# Shaping a nanobody against a Neisseria MoaD/ThiS family protein

A tryptophan in a loop marks one edge of the site examined here, on a MoaD/ThiS family protein from Neisseria. Beside it runs a helix bearing a glutamate, small and hydrophobic side chains, and an arginine. All structures and binding effects described here come from computation, not experiment.

Target sequence: MITILYFGVLKQQLNTEREEINWSGGTGSELLALLNSRGGEWAQYLNTQYIFRLVINKKISSWNDIIPDNAEVGFLPPVTGG

Starting nanobody: QVQLVESGGGLVQAGGSLRLSCAASGSISNVLVEGWYRQAPGKERELVAAITRSGATLYADSVKGRFTISRDNAKNTVYLQMNSLKPEDTAVYYCNFYSFDDGVFLGDSNTYWGKGTPVTVSS

Computed backbone of the complex, before any changes:
């Protein structure tokens, strides 16, 4: 299981603050693609227009980095202004 | 370049089972997620199940506990085992392969769709 946290506009648009999913390891790209497969708001908002940073266990990470099982994963929207 | 071919659909009585298969006809690289979708007449296409390259799975709530997605990496084939079928499962079922370059580009050039296999569940 991993825990996924949605921040800012993502939380609002997906009507989801957090969720847990079964996970056996894999990249951030695999997770993003898996969540996009749901369609609807996930396919509309979980893309590079609305996600600025991937965070794995509170560390800003690359989409090619491995998300281990039991990780906490965050999707951060763009931060504009100061 | 890649062609996806679904098979295994057909007519089945409620409570019955079907196993759908989706095979790729060409070389597949950088595929991250494979999935099954369905579309009933007059309804939007919806996700049924998806599986990542690393084996993580996701199911629609309406099929949890009844359907199982699996993958045979050696054959580049994804399967959908459908048990306890209901008339509400009647739809055309499509397989989908989804790929990324460096993980962030979600364009149409990164998706492959089959032509669909009809499933009819009679009461």
């Amino acid at each position: 299981m991993i825990t996924i946290l949605y921040f800012g506009v993502l939380k609002q648009q997906l009507n989801t603050e957090r969720e847990e999913i079964n996970w056996s390891g894999g990249t951030g790209s695999e997770l993003l693609a898996l969540l996009n497969s749901r369609g609807g708001e996930w396919a509309q908002y979980l893309n590079t227009q609305y996600i600025f940073r991937l965070v794995i266990n509170k560390k800003i990470s690359s989409w090619n980095d491995i998300i281990p099982d039991n990780a906490e994963v965050g999707f951060l929207p763009p931060v504009t202004g100061g | 370049q890649v062609q996806l071919v679904e098979s295994g659909g057909g007519l089945v009585q409620a409570g019955g089972s079907l196993r759908l298969s989706c095979a790729a006809s060409g070389s597949i690289s950088n595929v991250l997620v494979e999935g099954w979708y369905r579309q009933a007449p007059g309804k939007e296409r919806e996700l049924v199940a998806a599986i990542t390259r690393s084996g993580a799975t996701l199911y629609a709530d309406s099929v949890k506990g009844r359907f199982t997605i699996s993958r045979d990496n050696a054959k580049n084939t994804v399967y959908l085992q459908m048990n306890s079928l209901k008339p509400e499962d009647t739809a055309v079922y499509y397989c989908n392969f989804y790929s990324f370059d460096d993980g962030v580009f979600l364009g149409d050039s990164n998706t492959y769709w089959g032509k669909g296999t009809p499933v009819t569940v009679s009461s």

Numbering is sequential along each chain and follows no antibody scheme. Target residues are always labelled as such, and all others belong to the nanobody.

Initially, L32 and V33 in CDR1 lie against the helix, while CDR2 spans target W23, E30, L34 and R38. Framework residues Y37 and L47 meet target S37, and CDR3 reaches target S29, A33 and N47. Each trial modifies the template, meaning the best design so far.

## Trial 1: T52→I and L106→Y

This pair yields a poorer predicted binder. In CDR2, I52 keeps threonine's contact with target L34 and adds target W23 and E30, while CDR3 position 106 shifts from target N47 to T48. However, S54 loses its hydrogen bond to target E30, and F100 leaves target S29. The extra hydrophobic contact may not repay these losses.

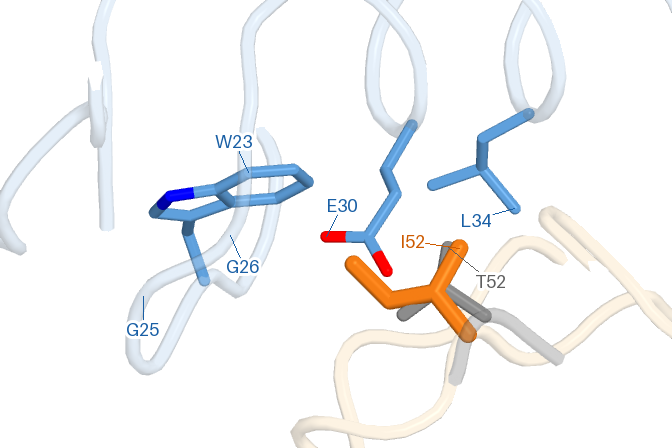
T52→I is shown near target W23, E30 and L34, with the old side chain gray, the new one orange and target residues blue. Only one of the repeated predictions is pictured each time, with dashes for its possible hydrogen bonds; the text goes by what most predictions agree on, which may be fewer bonds.

## Trial 2: A50→S, T52→I, S54→K and L58→Y

These CDR2 replacements are strongly disfavored by the calculation. The template touches target L34 through T52 and L58 and bonds to target E30 through S54, but the variant cannot be placed reliably. Crowding by larger side chains is a plausible cause.

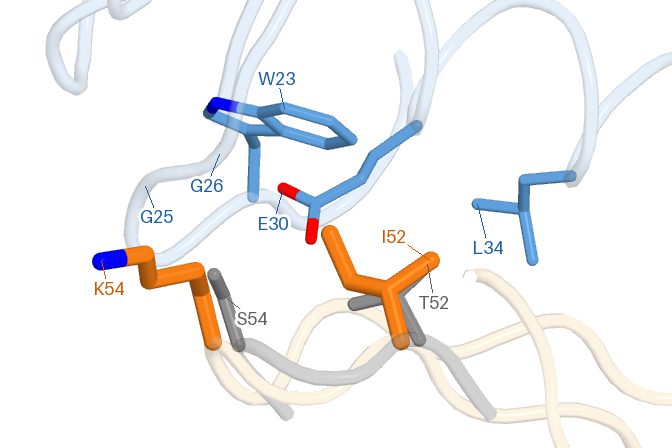
S54→K and T52→I are shown near target W23, E30 and L34.

## Trial 3: A56→T

This replacement is expected to enhance affinity. Threonine preserves alanine's contact with target W23 and adds a hydrogen bond to the target S24 backbone. Its methyl and hydroxyl groups appear to suit an aromatic ring beside exposed backbone. Elsewhere, F105 gains contacts with target S29, N47 and T48, while L58 leaves target R38. T56 enters the template.

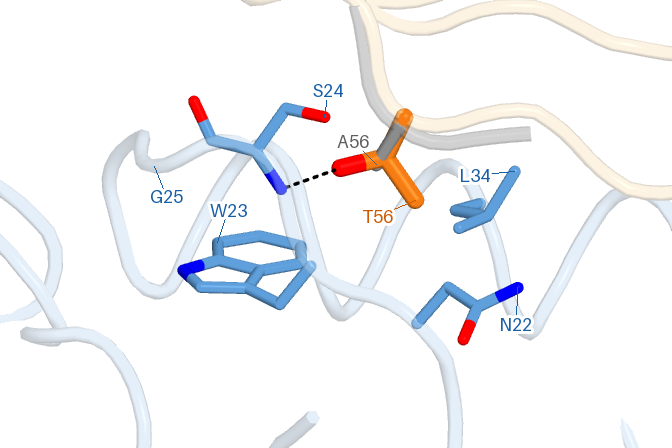
A56→T is shown beside target W23 and S24.

## Trial 4: Y98→P

Proline here is predicted to be harmless, though no improvement. The CDR3 tyrosine's contact with target A33 disappears, and F105 loses several contacts. Meanwhile, V33 reaches target S37, L47 reaches target R38, and the D102 backbone bonds to target Y50. These changes may cancel out, and the template keeps Y98.

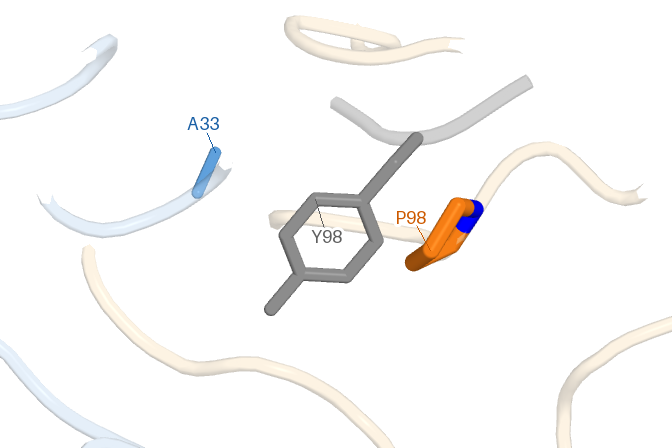
Y98→P is shown beside target A33.

## Trial 5: R53→Y, S54→N, Y98→N and F105→L

The combination underperforms in silico. Position 53 still only grazes target E30, and N54 retains a hydrogen bond to it but loses the backbone bond. N98 releases target A33. L105 meets target L32 and A33, giving up phenylalanine's broader reach to target S29, N47, T48 and W63. The cost cannot be assigned to one replacement.

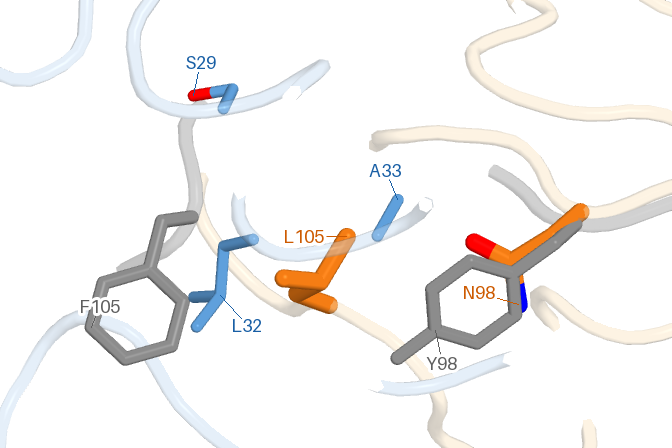
F105→L and Y98→N are shown near target S29, L32 and A33, with the old binder laid onto the new pose.

## Trial 6: L32→I, T56→V, F105→G and D108→G

Together these are expected to reduce affinity sharply. Valine still meets target W23 but lacks the hydroxyl to bond with target S24. G105 gives up the phenylalanine's extensive contacts, and I32 loses target S29. Position 108 makes no lasting contact either way. The losses at 56 and 105 are the likeliest explanations.

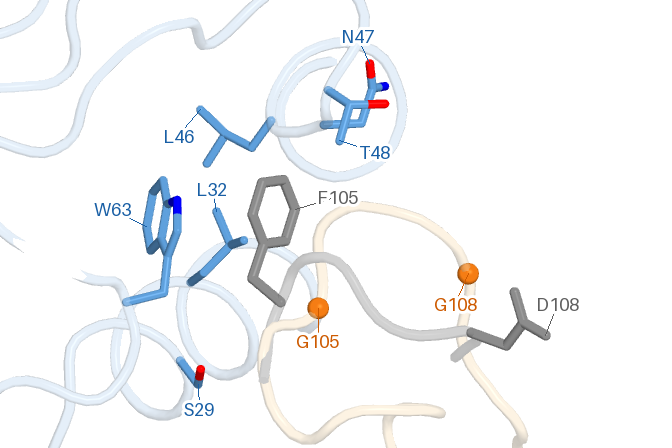
F105→G and D108→G are shown near target S29, N47, T48 and W63.

## Trial 7: L32→I, V33→L, L58→Q and G103→D

This variant is a better predicted binder and becomes the template. Q58 retains leucine's contact with target L34, while its amide bonds to that residue's backbone and to target S37 and R38. A polar tip plausibly suits this end of the helix. The D103 backbone bonds to target Y50, and positions 32 and 33 keep their partners. F105 loses its contacts with target S29 and N47. No replacement can be credited individually.

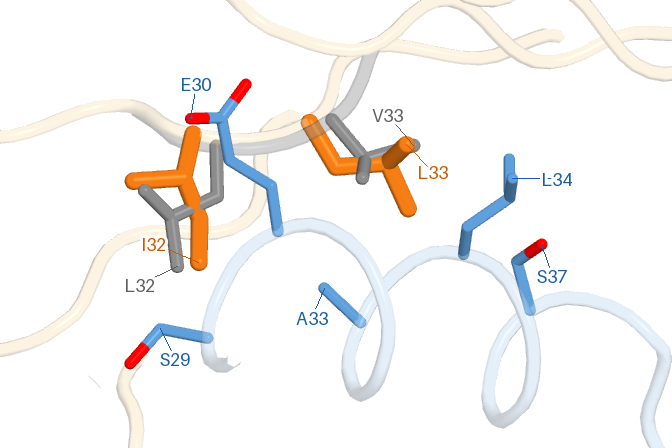
L32→I and V33→L are shown against target S29, E30, A33, L34 and S37.

## Trial 8: I32→L, T52→D, S54→R and Q58→R

The set is predicted to be very harmful. No dependable binding geometry emerges, so the explanation rests on the template's contacts. Aspartate would bring negative charge near target E30, while arginine at 58 would bring positive charge near target R38. R54 also removes the serine that bonds to target E30.

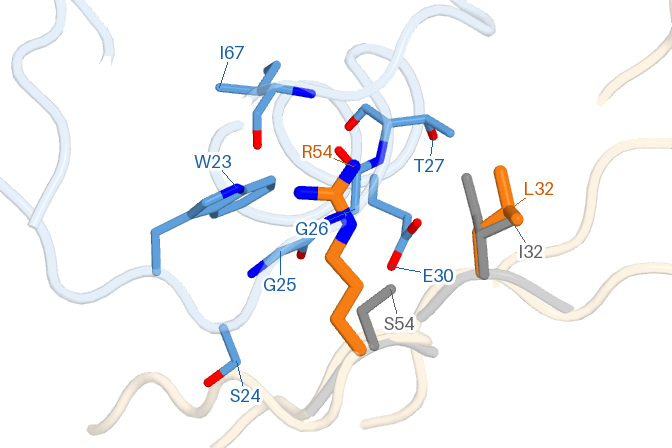
S54→R and I32→L are shown near target W23, S24 and E30, with the variant laid onto the template's pose.

## Trial 9: L33→V and T56→V

The pair underperforms greatly in silico. The shorter V33 keeps target A33 but loses target L34. V56 again touches target W23 without bonding to target S24, and a new bond from T52 to target E30 does not compensate. Valine resembles threonine in shape, so the hydroxyl probably matters, although position 33 may share the cost.

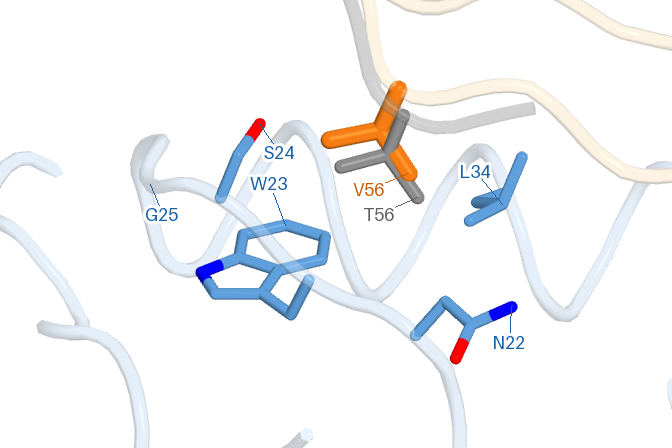
T56→V is shown beside target W23 and S24.

## Trial 10: I32→L, G55→N, D103→Y and G107→S

The result is a poorer predicted binder. L32 retains target S29 but loses target E30 and A33, and Y103 lacks the backbone bond to target Y50. Position 55 remains marginal to the interface, and 107 stays outside it. T52 and F100 also lose contacts, suggesting a generally looser fit.

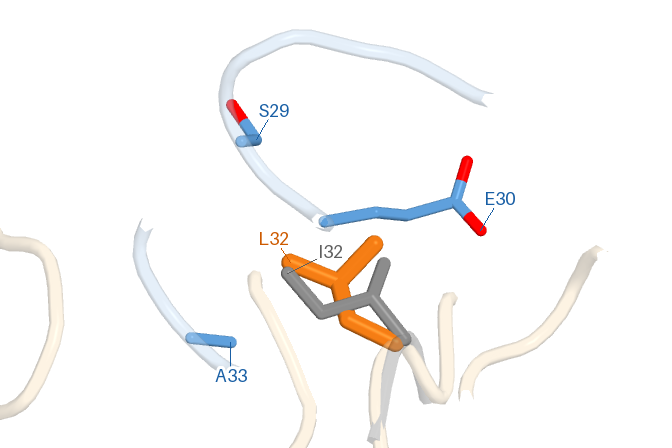
I32→L is shown against target S29, E30 and A33.

## Trial 11: L33→N and T52→D

These replacements are heavily disfavored by the calculation, which finds no reliable placement. Both original residues touch target L34, and T52 also touches target E30. An amide and a carboxylate would probably cover the leucine poorly, and the carboxylate could repel the glutamate.

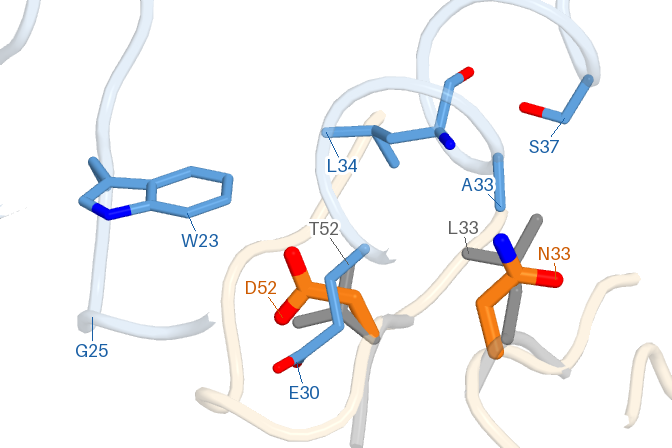
L33→N and T52→D are shown near target E30, A33 and L34, with the variant laid onto the template's pose.

## Trial 12: L33→Y and L106→Y

The tyrosines are expected to reduce affinity substantially. Y33 adds target S37 to leucine's contacts, but I32 loses target A33, and Q58 loses its bonds to target L34 and R38. Y106 merely brushes target Q49. The ring at 33 may be too bulky for its neighbors to stay seated.

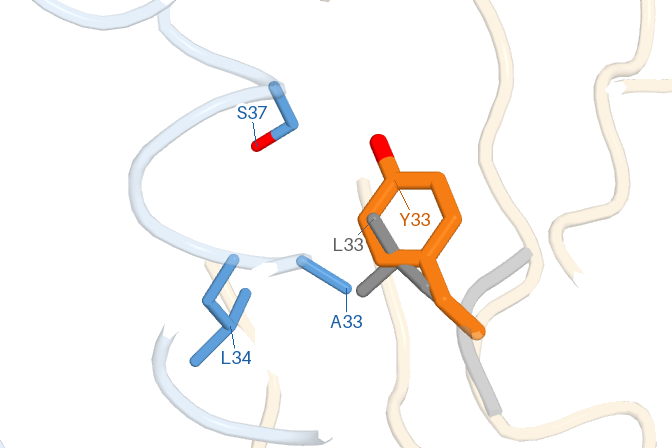
L33→Y is shown against target A33, L34 and S37.

## Trial 13: Q58→K and G107→R

This pair is predicted to be harmful. Lysine still touches target L34, but forfeits glutamine's hydrogen bonds and places positive charge near target R38. R107 gains only glancing contact with target T48 and Y50. Y37 and D103 also lose their bonds to target S37 and Y50, respectively. Repulsion plausibly contributes.

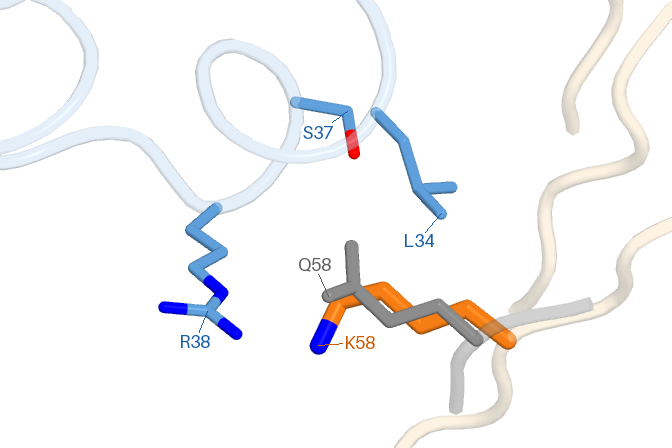
Q58→K is shown near target L34, S37 and R38.

## Trial 14: Q58→D and V104→Y

Predicted binding is essentially unchanged, and the template stays. D58 makes only slight contact with target L34 and R38, and Y104 trades contact with target Q49 for a light touch on target Y50. Glutamine's hydrogen bonds therefore seem dispensable here, perhaps because aspartate's charge complements the target arginine.

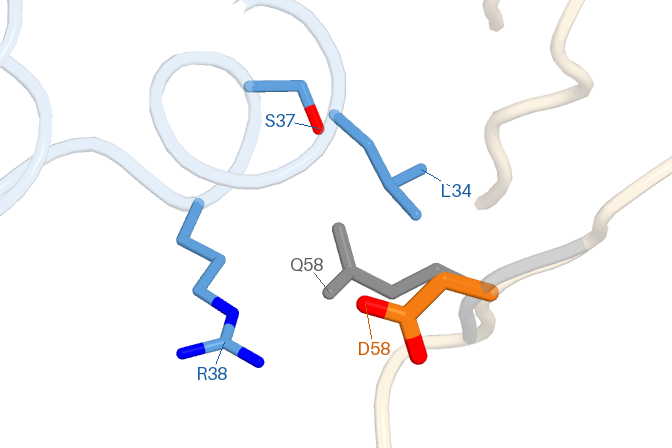
Q58→D is shown near target L34, S37 and R38.

## Trial 15: A50→L, S54→Y, F105→H and G107→I

This variant is a far poorer predicted binder, with no trustworthy position on the target. In the template, A50, F105 and G107 make little or no contact, whereas S54 bonds to target E30. Losing serine, or adding bulk at 50 and 54, could unseat CDR2.

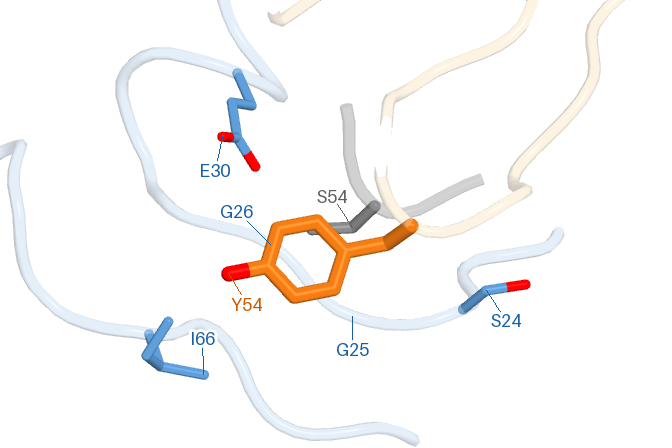
S54→Y is shown near target S24, G25, G26 and E30.

## Trial 16: R53→L

Leucine performs about as well as arginine in silico and is not adopted. The arginine only skims target E30, so its charge apparently contributes little. L53 bonds to that glutamate through its backbone, while D103 loses its bond to target Y50.

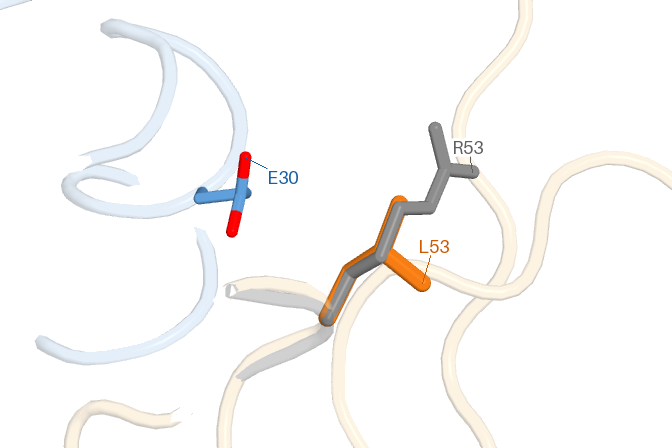
R53→L is shown beside target E30.

## Trial 17: I32→V and F105→G

The pair is favored by the calculation and joins the template. V32 keeps target S29 and E30 but releases target A33. L33 and Y98 gain target S37, and F100 gains target W63. Unlike in trial 6, F105 has little contact to lose, which may explain why glycine is now acceptable. The smaller side chains may let their neighbors settle closer.

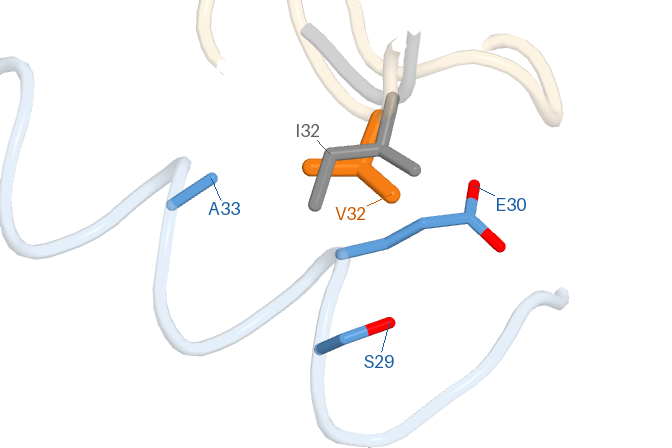
I32→V is shown against target S29, E30 and A33.

## Trial 18: L33→R, R53→N, S54→R and F100→V

These replacements are predicted to be severely harmful, and the complex cannot be modelled with confidence. Arginines replace both the leucine against target A33 and L34 and the serine bonded to target E30. Valine removes the ring touching target S29, Q49 and W63. Any of these could contribute.

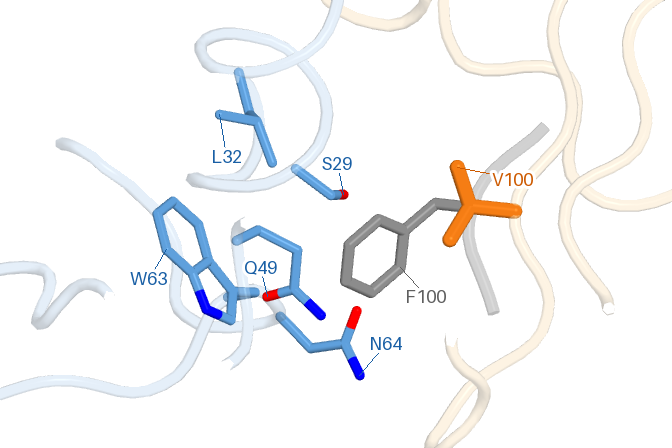
F100→V is shown near target S29, Q49 and W63, with the variant laid onto the template's pose.

## Trial 19: V31→P

Proline here is expected to reduce affinity. Neither residue maintains target contact, yet Y98 loses target S37, F100 loses target W63, and D102 loses its bond to target N64. Proline may reshape CDR1 and thereby displace CDR3.

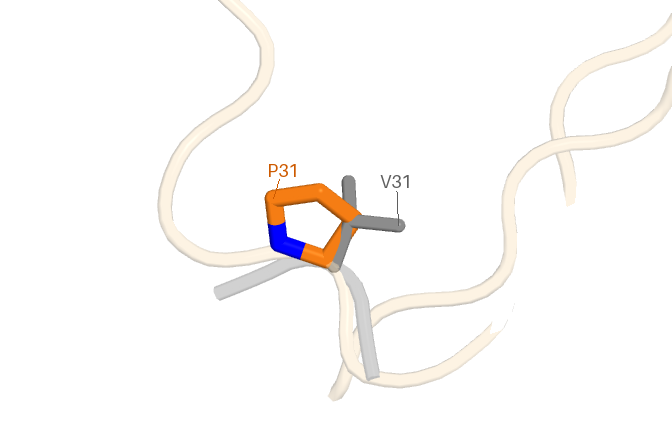
V31→P is shown, with no target residue close enough to be drawn.

## The resulting design

The best design is that of trial 17, a far better predicted binder than the starting nanobody, with a confidently modelled interface. It carries L32→V, V33→L, A56→T, L58→Q, G103→D and F105→G.

Final sequence: QVQLVESGGGLVQAGGSLRLSCAASGSISNVVLEGWYRQAPGKERELVAAITRSGTTQYADSVKGRFTISRDNAKNTVYLQMNSLKPEDTAVYYCNFYSFDDDVGLGDSNTYWGKGTPVTVSS

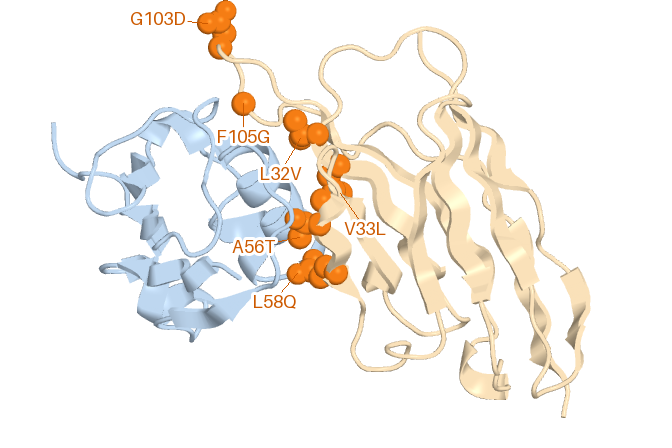
The final complex is shown with the target pale blue, the nanobody pale orange and side chains differing from the start as orange spheres.

## What the target asks of a binder

The predictions favor moderately sized aliphatic side chains against the helix: valine at 32 over target S29 and E30, and leucine at 33 over target A33, L34 and S37. In CDR2 they favor small hydroxyl-bearing residues, with T52 against target L34, S54 bonded to target E30, and T56 bridging target W23 and the S24 backbone. Only T56 improves the prediction as a lone replacement. Position 58 suits glutamine near target S37 and R38, and appears to tolerate aspartate.

Framework Y37 and L47 hold target S37. In CDR3, the ring of F100 meets target W63, D102 bonds to target N64, and the backbone at 103 and 104 bonds to target Y50. The side chains of R53 and Y98 appear replaceable.

The predictions disfavor proline at 31. Variants also fare poorly with polar or aromatic residues at 33, isoleucine or aspartate at 52, larger residues at 54, valine at 56 or positive charge at 58, although each of these is tested only alongside other replacements.